# Mutating a minibinder against an Algiphilus NTF2 family protein

The starting design is a 65-residue, three-helix minibinder set against a nuclear transport factor 2 family protein from Algiphilus sp.

Target: MDIDAKRALITRYLDAYNRFDVSAMMATVHDEVVFQNISDGAVTAQADGAEALRQMAEQATAMFTTRRQSMKDFAVDGEQAVIRVDFEGVLACDLPNGMRAGQRIAVQGRSEFTFRDDRLVRIVDIS

Starting design: ESEEEERKEIAQEFIEAIRRLAENGNAEEALKLYKILRFSPRLASLFTKEDLEEMERIVEEAERQ

In silico complex, binder last:
Amino acid sequence: MDIDAKRALITRYLDAYNRFDVSAMMATVHDEVVFQNISDGAVTAQADGAEALRQMAEQATAMFTTRRQSMKDFAVDGEQAVIRVDFEGVLACDLPNGMRAGQRIAVQGRSEFTFRDDRLVRIVDIS
Amino acid sequence: ESEEEERKEIAQEFIEAIRRLAENGNAEEALKLYKILRFSPRLASLFTKEDLEEMERIVEEAERQ
């Protein structure tokens, strides 16, 4: 894949995420995809294969009425692409600790992507 | 405030939500929220391994009640 195709594929993944369209998200990933979350240097979540990632993505749709991952930077490093990401989400419901429906959550981080057969085969979210 | 301090504050708010659900006898709801927080792409970035262990401990204790 050339650089523009890599960026376009990641954009499709993020746009699908932002629309709560899990089927469209899964159309961008390889059957053998591995997803990882790394927080402070530790792997805290992992999905092995497309079905595991699909289930993870389906669960995630319940928390927010609006969510958005925005790509801020894009760079290619060998066969990987690296982006910086701004996340915003609006809570869907009240929680008993005092958090409210409509409350906005914002997080910043970085994501790394690897490609195979014109699909995302590795996704690493880092914070 | 710094991004790290804001992230920590948000994480602690979610941990408190888990705790309140458990204290109110809502163990099933606490488990559901924990799974959403732990396994959601990008949202999981709020939590350290230590944070996740704390939430898991709370949920497990509530399930034994």

The binder's first helix lies along the target's Leu95–Met99 loop, and its second rests on target Met56 and Met63. The following binder loop reaches the target's strands, where binder Arg42 forms a salt bridge with Asp125. The third helix meets target Thr44.

All structures and effects on binding here are computed predictions, not measurements. Each mutant is built on the running best binder, initially the starting design, and only predicted improvements are carried forward.

## F39N and S40G

For F39N with S40G, the prediction is that binding goes down. Binder Phe39 lies against target Met56, and binder Ser40 against target Ala60, but the mutant cannot be placed reliably. Lost hydrophobic contact or a looser loop could be responsible. Neither mutation is kept.

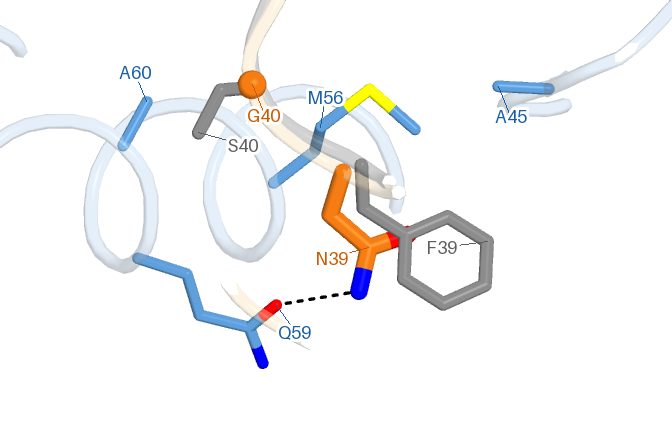
F39N and S40G near target Met56 and Ala60, with old side chains gray, new ones orange and target residues blue. Only one of the repeated predictions is pictured each time, with dashes for its possible hydrogen bonds; the description keeps to bonds found in a majority of the models.

## F14L

Versus the running best, F14L is predicted to bind far worse. Phe14, on the binder's first helix, nestles among target Leu91, Leu95 and Met99. With leucine, no dependable binding mode emerges. Leucine is also hydrophobic, so this patch probably needs the ring's size or flat shape. Phe14 stays.

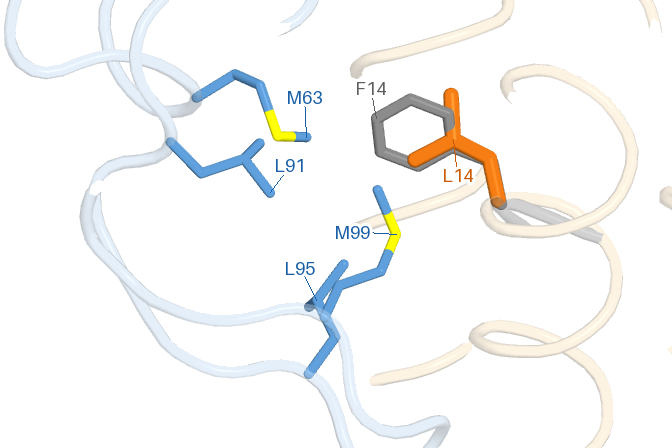
F14L, laid onto the earlier design's pose, with target Leu91, Leu95 and Met99.

## E13D and R42N

If the binder acquires E13D and R42N, the complex is expected to be far less stable. Binder Glu13 contacts target Met99 and has a backbone hydrogen bond with Asn97. Besides its salt bridge, binder Arg42 hydrogen-bonds to target Ser111 and lies against Gln69 and Phe87. Short, neutral asparagine probably cannot replace it, though the mutant's placement is uncertain and E13D may contribute. Both are dropped.

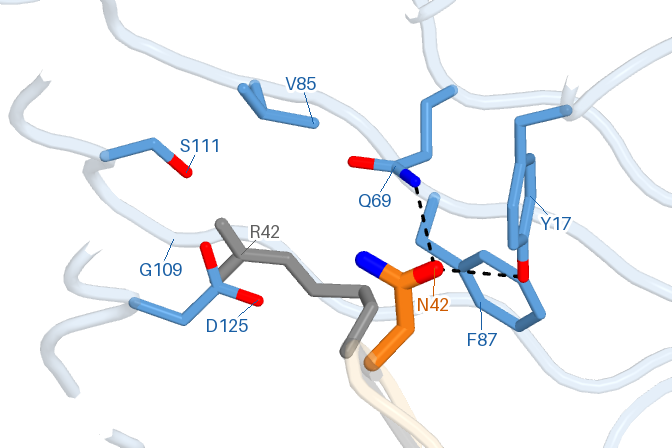
R42N with target Gln69, Phe87, Ser111 and Asp125.

## A17E and R42Y

With A17E and R42Y in place, modelled binding is far worse. Ala17, in the binder's first helix, fits against target Leu95 and Asn97. Glutamate may crowd that spot, while tyrosine lacks the charge that pairs with target Asp125. No reliable complex is available to check either idea, and the pair is discarded.

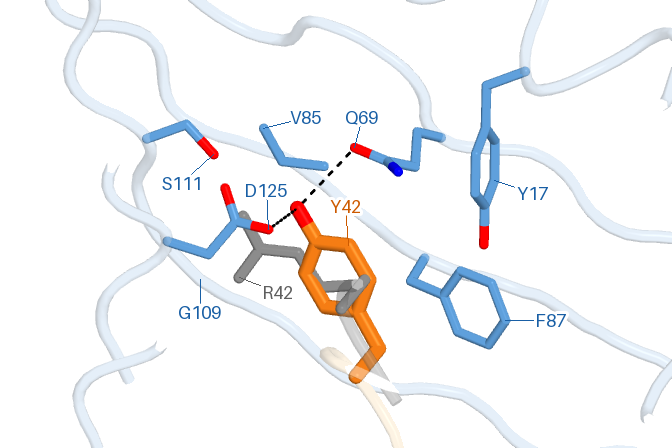
R42Y with target Tyr17, Phe87 and Asp125.

## R42D

With R42D, the design ranks far below the running best in predicted binding. It has no settled position on the target, so changing binder Arg42 alone is enough to disrupt the modelled interface. Aspartate would bring a negative charge toward target Asp125, plausibly turning attraction into repulsion. Arginine stays.

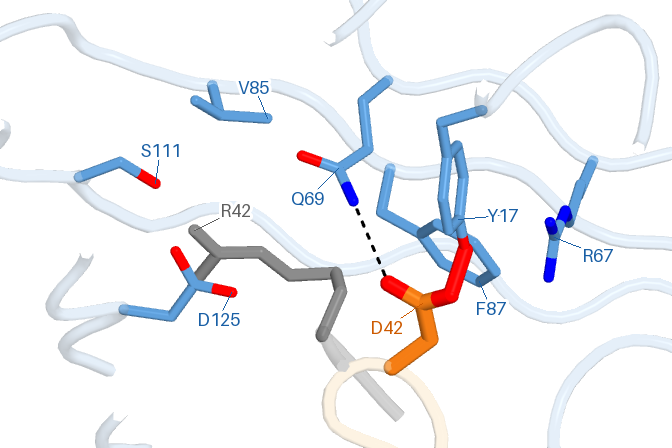
R42D with target Arg67, Ser111 and Asp125.

## E3P and R42M

The E3P, R42M mutant is expected to bind far less tightly than the running best. Binder Glu3 hydrogen-bonds to target Gln108, which proline's side chain cannot do. Methionine is long and flexible like arginine but offers target Asp125 no charge. The new contacts are unresolved, and neither mutation is retained.

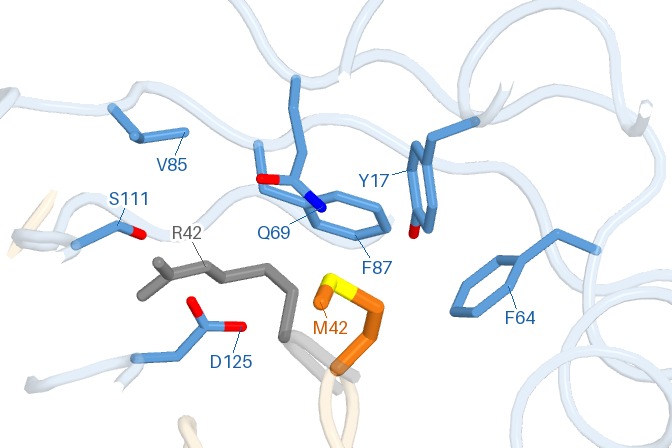
R42M with target Phe64, Phe87 and Asp125.

## L33R and F39L

The computed call for L33R with F39L is a steep fall in binding. In the binder's second helix, Leu33 grazes target Met63 and Leu95, while Phe39 meets target Met56. The mutant finds no convincing fit and is set aside. A charge beside nonpolar residues could be costly, as could losing the ring.

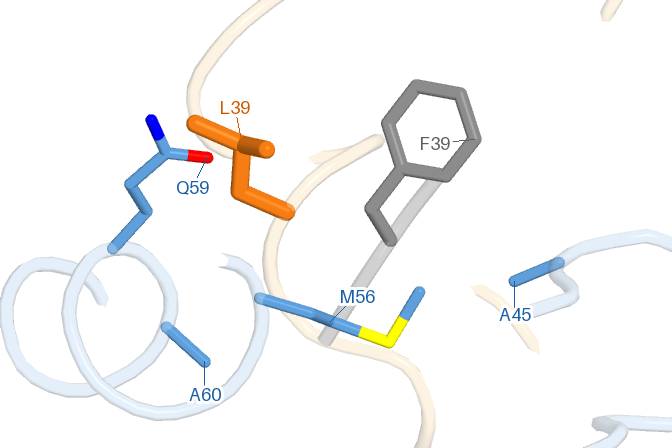
F39L with target Ala45, Met56 and Gln59.

## I36G and R42P

Against the running best, I36G with R42P binds worse in the prediction. Binder Ile36 leans on target Met63, whereas glycine only skims it and Gln59. Binder Pro42 sits against target Tyr17, Gln69 and Phe87 without arginine's salt bridge or hydrogen bonds. Elsewhere, packing against target Gln108, Ala60 and Met56 is reduced. New contacts from binder Leu33 and Leu37 apparently do not compensate, and the pair is dropped.

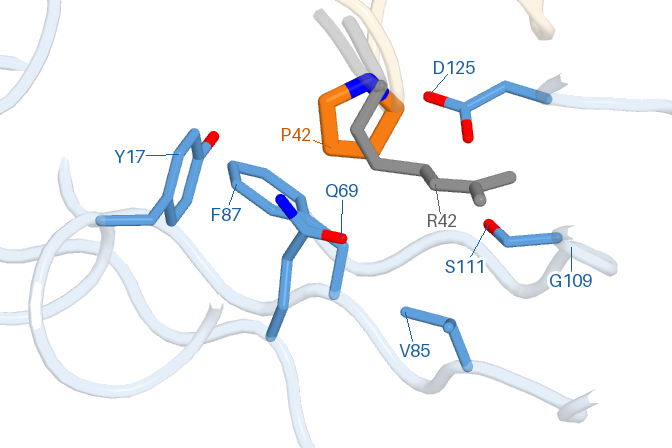
R42P with target Tyr17, Gln69, Phe87 and Asp125.

## K49S

Given K49S, the complex is predicted to be about as stable as before. Lys49, on the binder's third helix, only brushes target Thr44, and serine makes similarly faint contact with Ala42 and Thr44. Binder Leu37 gains contact with target Met63. The lysine seems to contribute little, but the running best is unchanged.

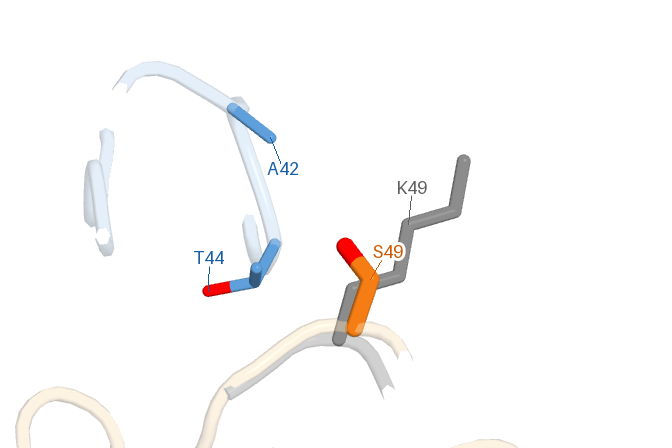
K49S with target Ala42 and Thr44.

## R42W

Carrying R42W, the binder is expected to hold the target far less well. Tryptophan could in principle lie against target Phe87, as binder Arg42 does, yet no trustworthy arrangement appears. A rigid, neutral ring seems a poor substitute for a charged group reaching target Asp125 and Ser111. The mutation is rejected.

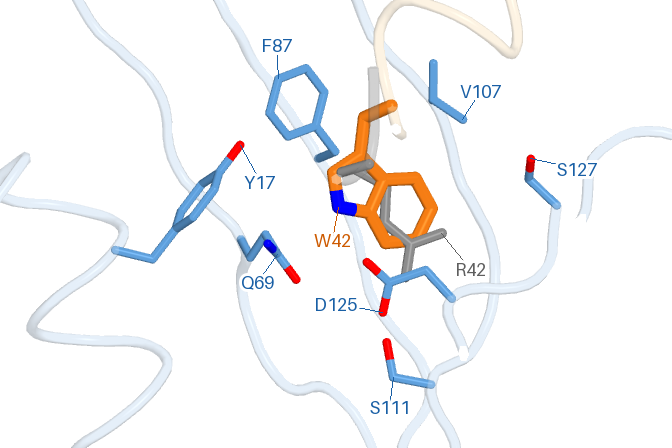
R42W with target Phe87, Ser111 and Asp125.

## F39Y and L46M

F39Y with L46M places the design below the running best in predicted binding. Binder Tyr39 keeps the contact with target Met56 and adds Ala45, while binder Met46 meets target Val107 as leucine does. Binder Ser45 loses its hydrogen bond to target Asn37. These modest shifts do not clearly explain the decline. Neither mutation is kept.

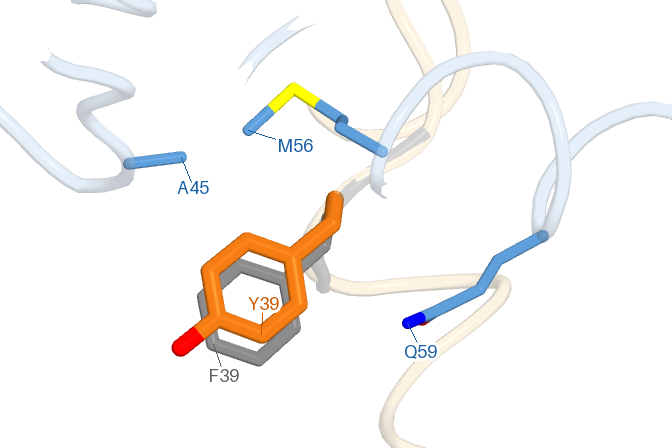
F39Y with target Ala45, Met56 and Gln59.

## R42V and K49N

The R42V, K49N mutant is predicted to bind much less tightly than the running best. Its position on the target is unclear. Since binder position 49 tolerates serine, the likelier cause is valine, which is short and cannot pair with target Asp125. Both mutations are discarded.

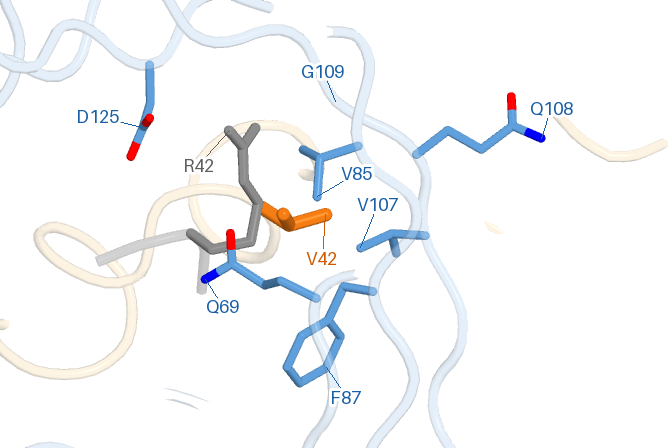
R42V with target Val85, Phe87 and Asp125.

## F39H and R42P

For F39H with R42P, computed binding is sharply down. Histidine offers target Met56 a more polar ring, and proline removes the salt bridge to target Asp125. Unlike the earlier Pro42 mutant, this one has no credible docked arrangement, suggesting that the accompanying mutation matters too. The starting design remains the running best.

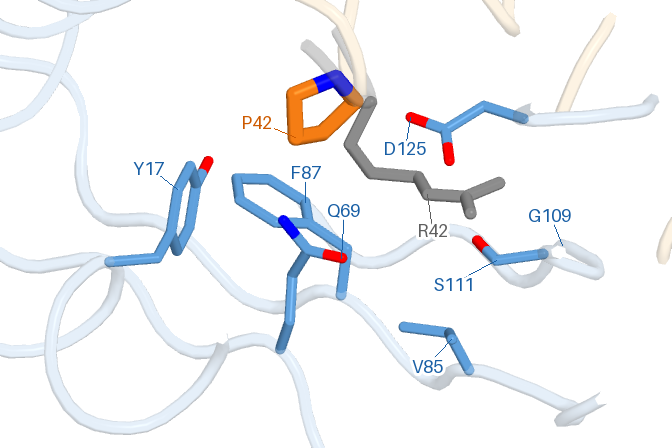
R42P with target Gln69, Phe87, Ser111 and Asp125.

## S45D

Compared with the running best, S45D is modelled to bind far worse. Ser45, in the binder loop, hydrogen-bonds to target Asn37 and has a backbone hydrogen bond with Ser127. Aspartate may be too large here or be repelled by nearby target Asp125, though the mutant cannot be positioned with confidence. Serine stays.

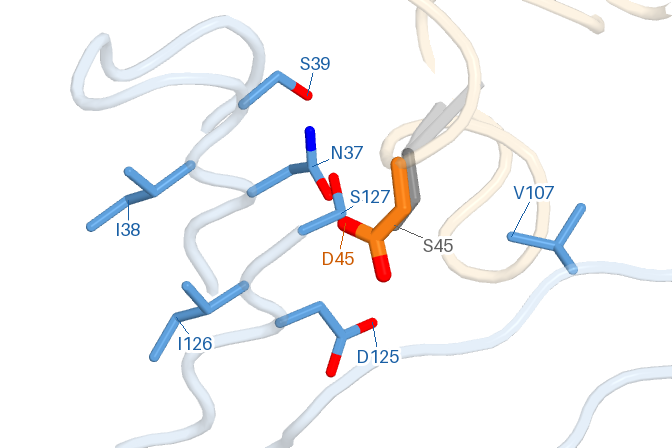
S45D, laid onto the earlier design's pose, with target Asn37, Asp125 and Ser127.

## L21W

Once the binder acquires L21W, the complex is expected to be more stable. Leu21, on the binder's first helix, rests on target Pro96, and so does tryptophan. Aromatic faces stack well on proline rings, which may explain the gain. Binder Arg7 and Leu37 pick up contacts with target Ser127 and Met63 respectively, while binder Glu3 loses its hydrogen bond to target Gln108. This mutant becomes the running best.

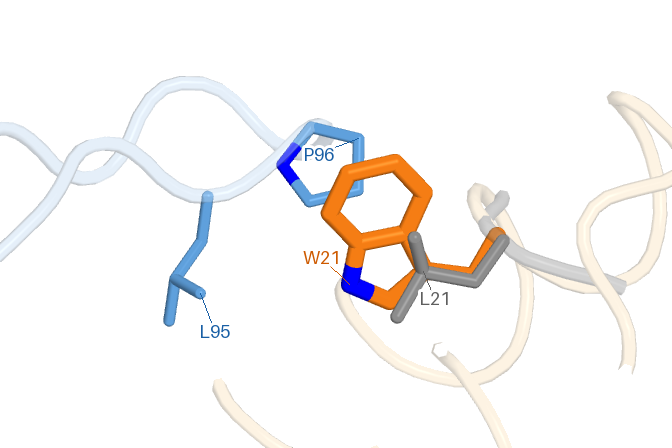
L21W with target Leu95 and Pro96.

## I18V and P41Q

With I18V and P41Q in place, predicted binding is better. Binder position 18 has no persistent target contact before or after. In the binder loop, Pro41 touches target Phe35 and Met56; glutamine keeps Phe35 and hydrogen-bonds to target Tyr13. Binder Phe14 also gains target Ile105. Meanwhile, binder Leu37 loses target Met63, and binder Arg42 loses target Gln69 and its backbone hydrogen bond with Asp125. The new polar contact may help, but neither mutation is tested alone. Both are carried forward.

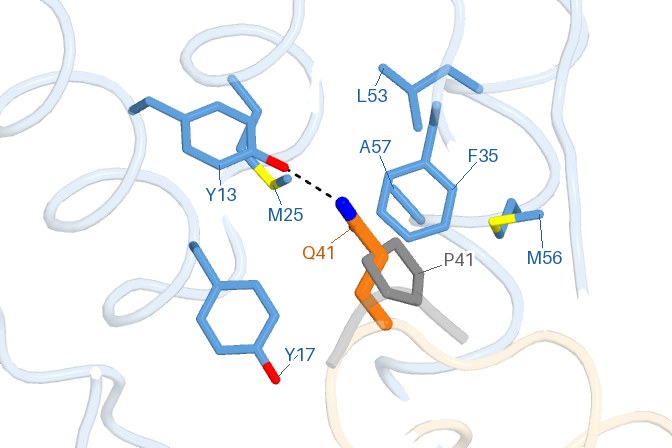
P41Q with target Tyr13, Phe35 and Met56.

## A44G and K49L

With A44G and K49L, the design ranks far above the running best in predicted binding. Binder Lys49 merely skirts target Ala42 and Thr44, whereas leucine settles against both, plausibly suiting their methyl groups. Binder position 44 makes only light contact either way, though glycine may let the loop adjust.

Binder Arg38 gains hydrogen bonds with target Asn37 and the Thr44 backbone, and binder Leu37 regains target Met63. The binder loop gives up Ser40's contact with target Ala60, Gln41's hydrogen bond to target Tyr13 and Ser45's to target Asn37, so those appear dispensable. The mutations' effects cannot be separated, and both join the running best.

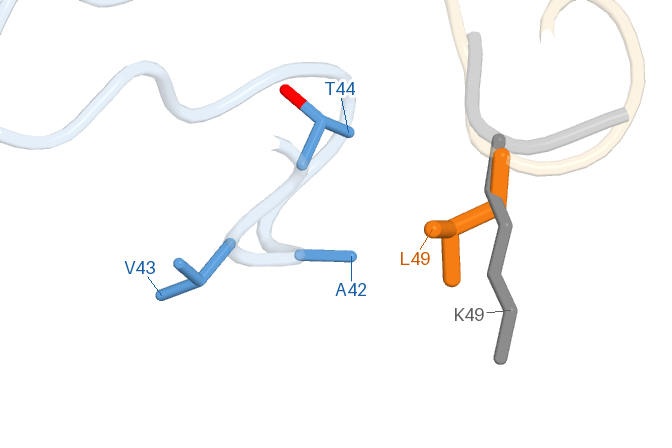
K49L with target Ala42, Val43 and Thr44.

## I36S and R38K

The I36S, R38K mutant is expected to bind about as well as the running best. Serine at binder position 36 loosens the contact with target Met63. Binder Lys38 keeps the backbone hydrogen bond with target Asn37 but loses arginine's bond to Thr44. A new backbone hydrogen bond between binder Gln41 and target Tyr17 may offset this. Neither mutation is adopted.

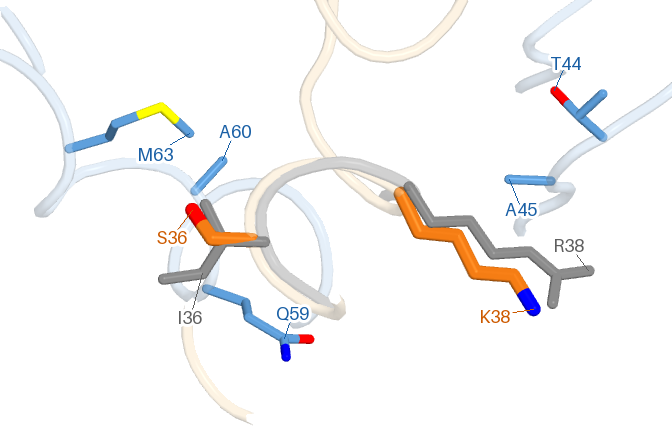
R38K and I36S with target Thr44, Gln59, Ala60 and Met63.

## The final design and what the target wants

The overall best carries I18V, L21W, P41Q, A44G and K49L. It is predicted to bind far better than the start, with a confidently modelled interface.

Final design: ESEEEERKEIAQEFIEAVRRWAENGNAEEALKLYKILRFSQRLGSLFTLEDLEEMERIVEEAERQ

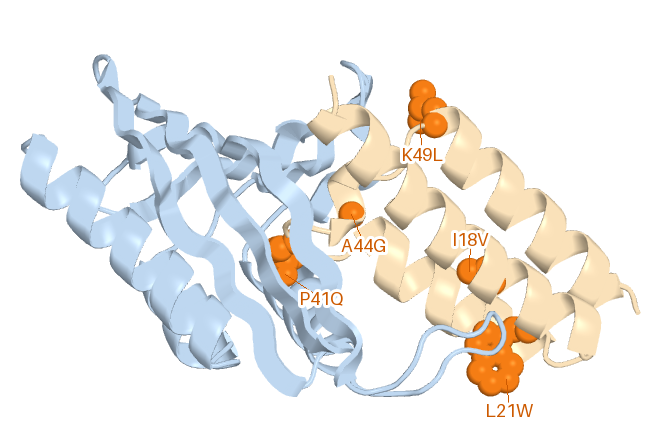
The final complex, with the target pale blue, the binder pale orange and side chains that differ from the start as orange spheres.

The predictions favor arginine at binder position 42, where its long side chain lies against target Phe87 and bonds with Asp125 and Ser111. Every mutant replacing it fares worse, although only aspartate and tryptophan are tested alone. They also favor binder Phe14 against the target's Leu91, Leu95 and Met99 patch, small, neutral Ser45 in the binder loop, and binder Trp21 over target Pro96.

Paired mutations give less direct support for binder Leu49 against target Ala42 and Thr44, alongside binder Gly44, and for binder Gln41 beside target Phe35, alongside binder Val18. Binder Phe39 seems worth keeping against target Met56, though it is never changed alone. Binder positions 36 and 38 tolerate serine and lysine together.

For predicted binding, the clearest things to avoid in the binder are replacing Arg42, shrinking Phe14 to leucine and putting aspartate at position 45.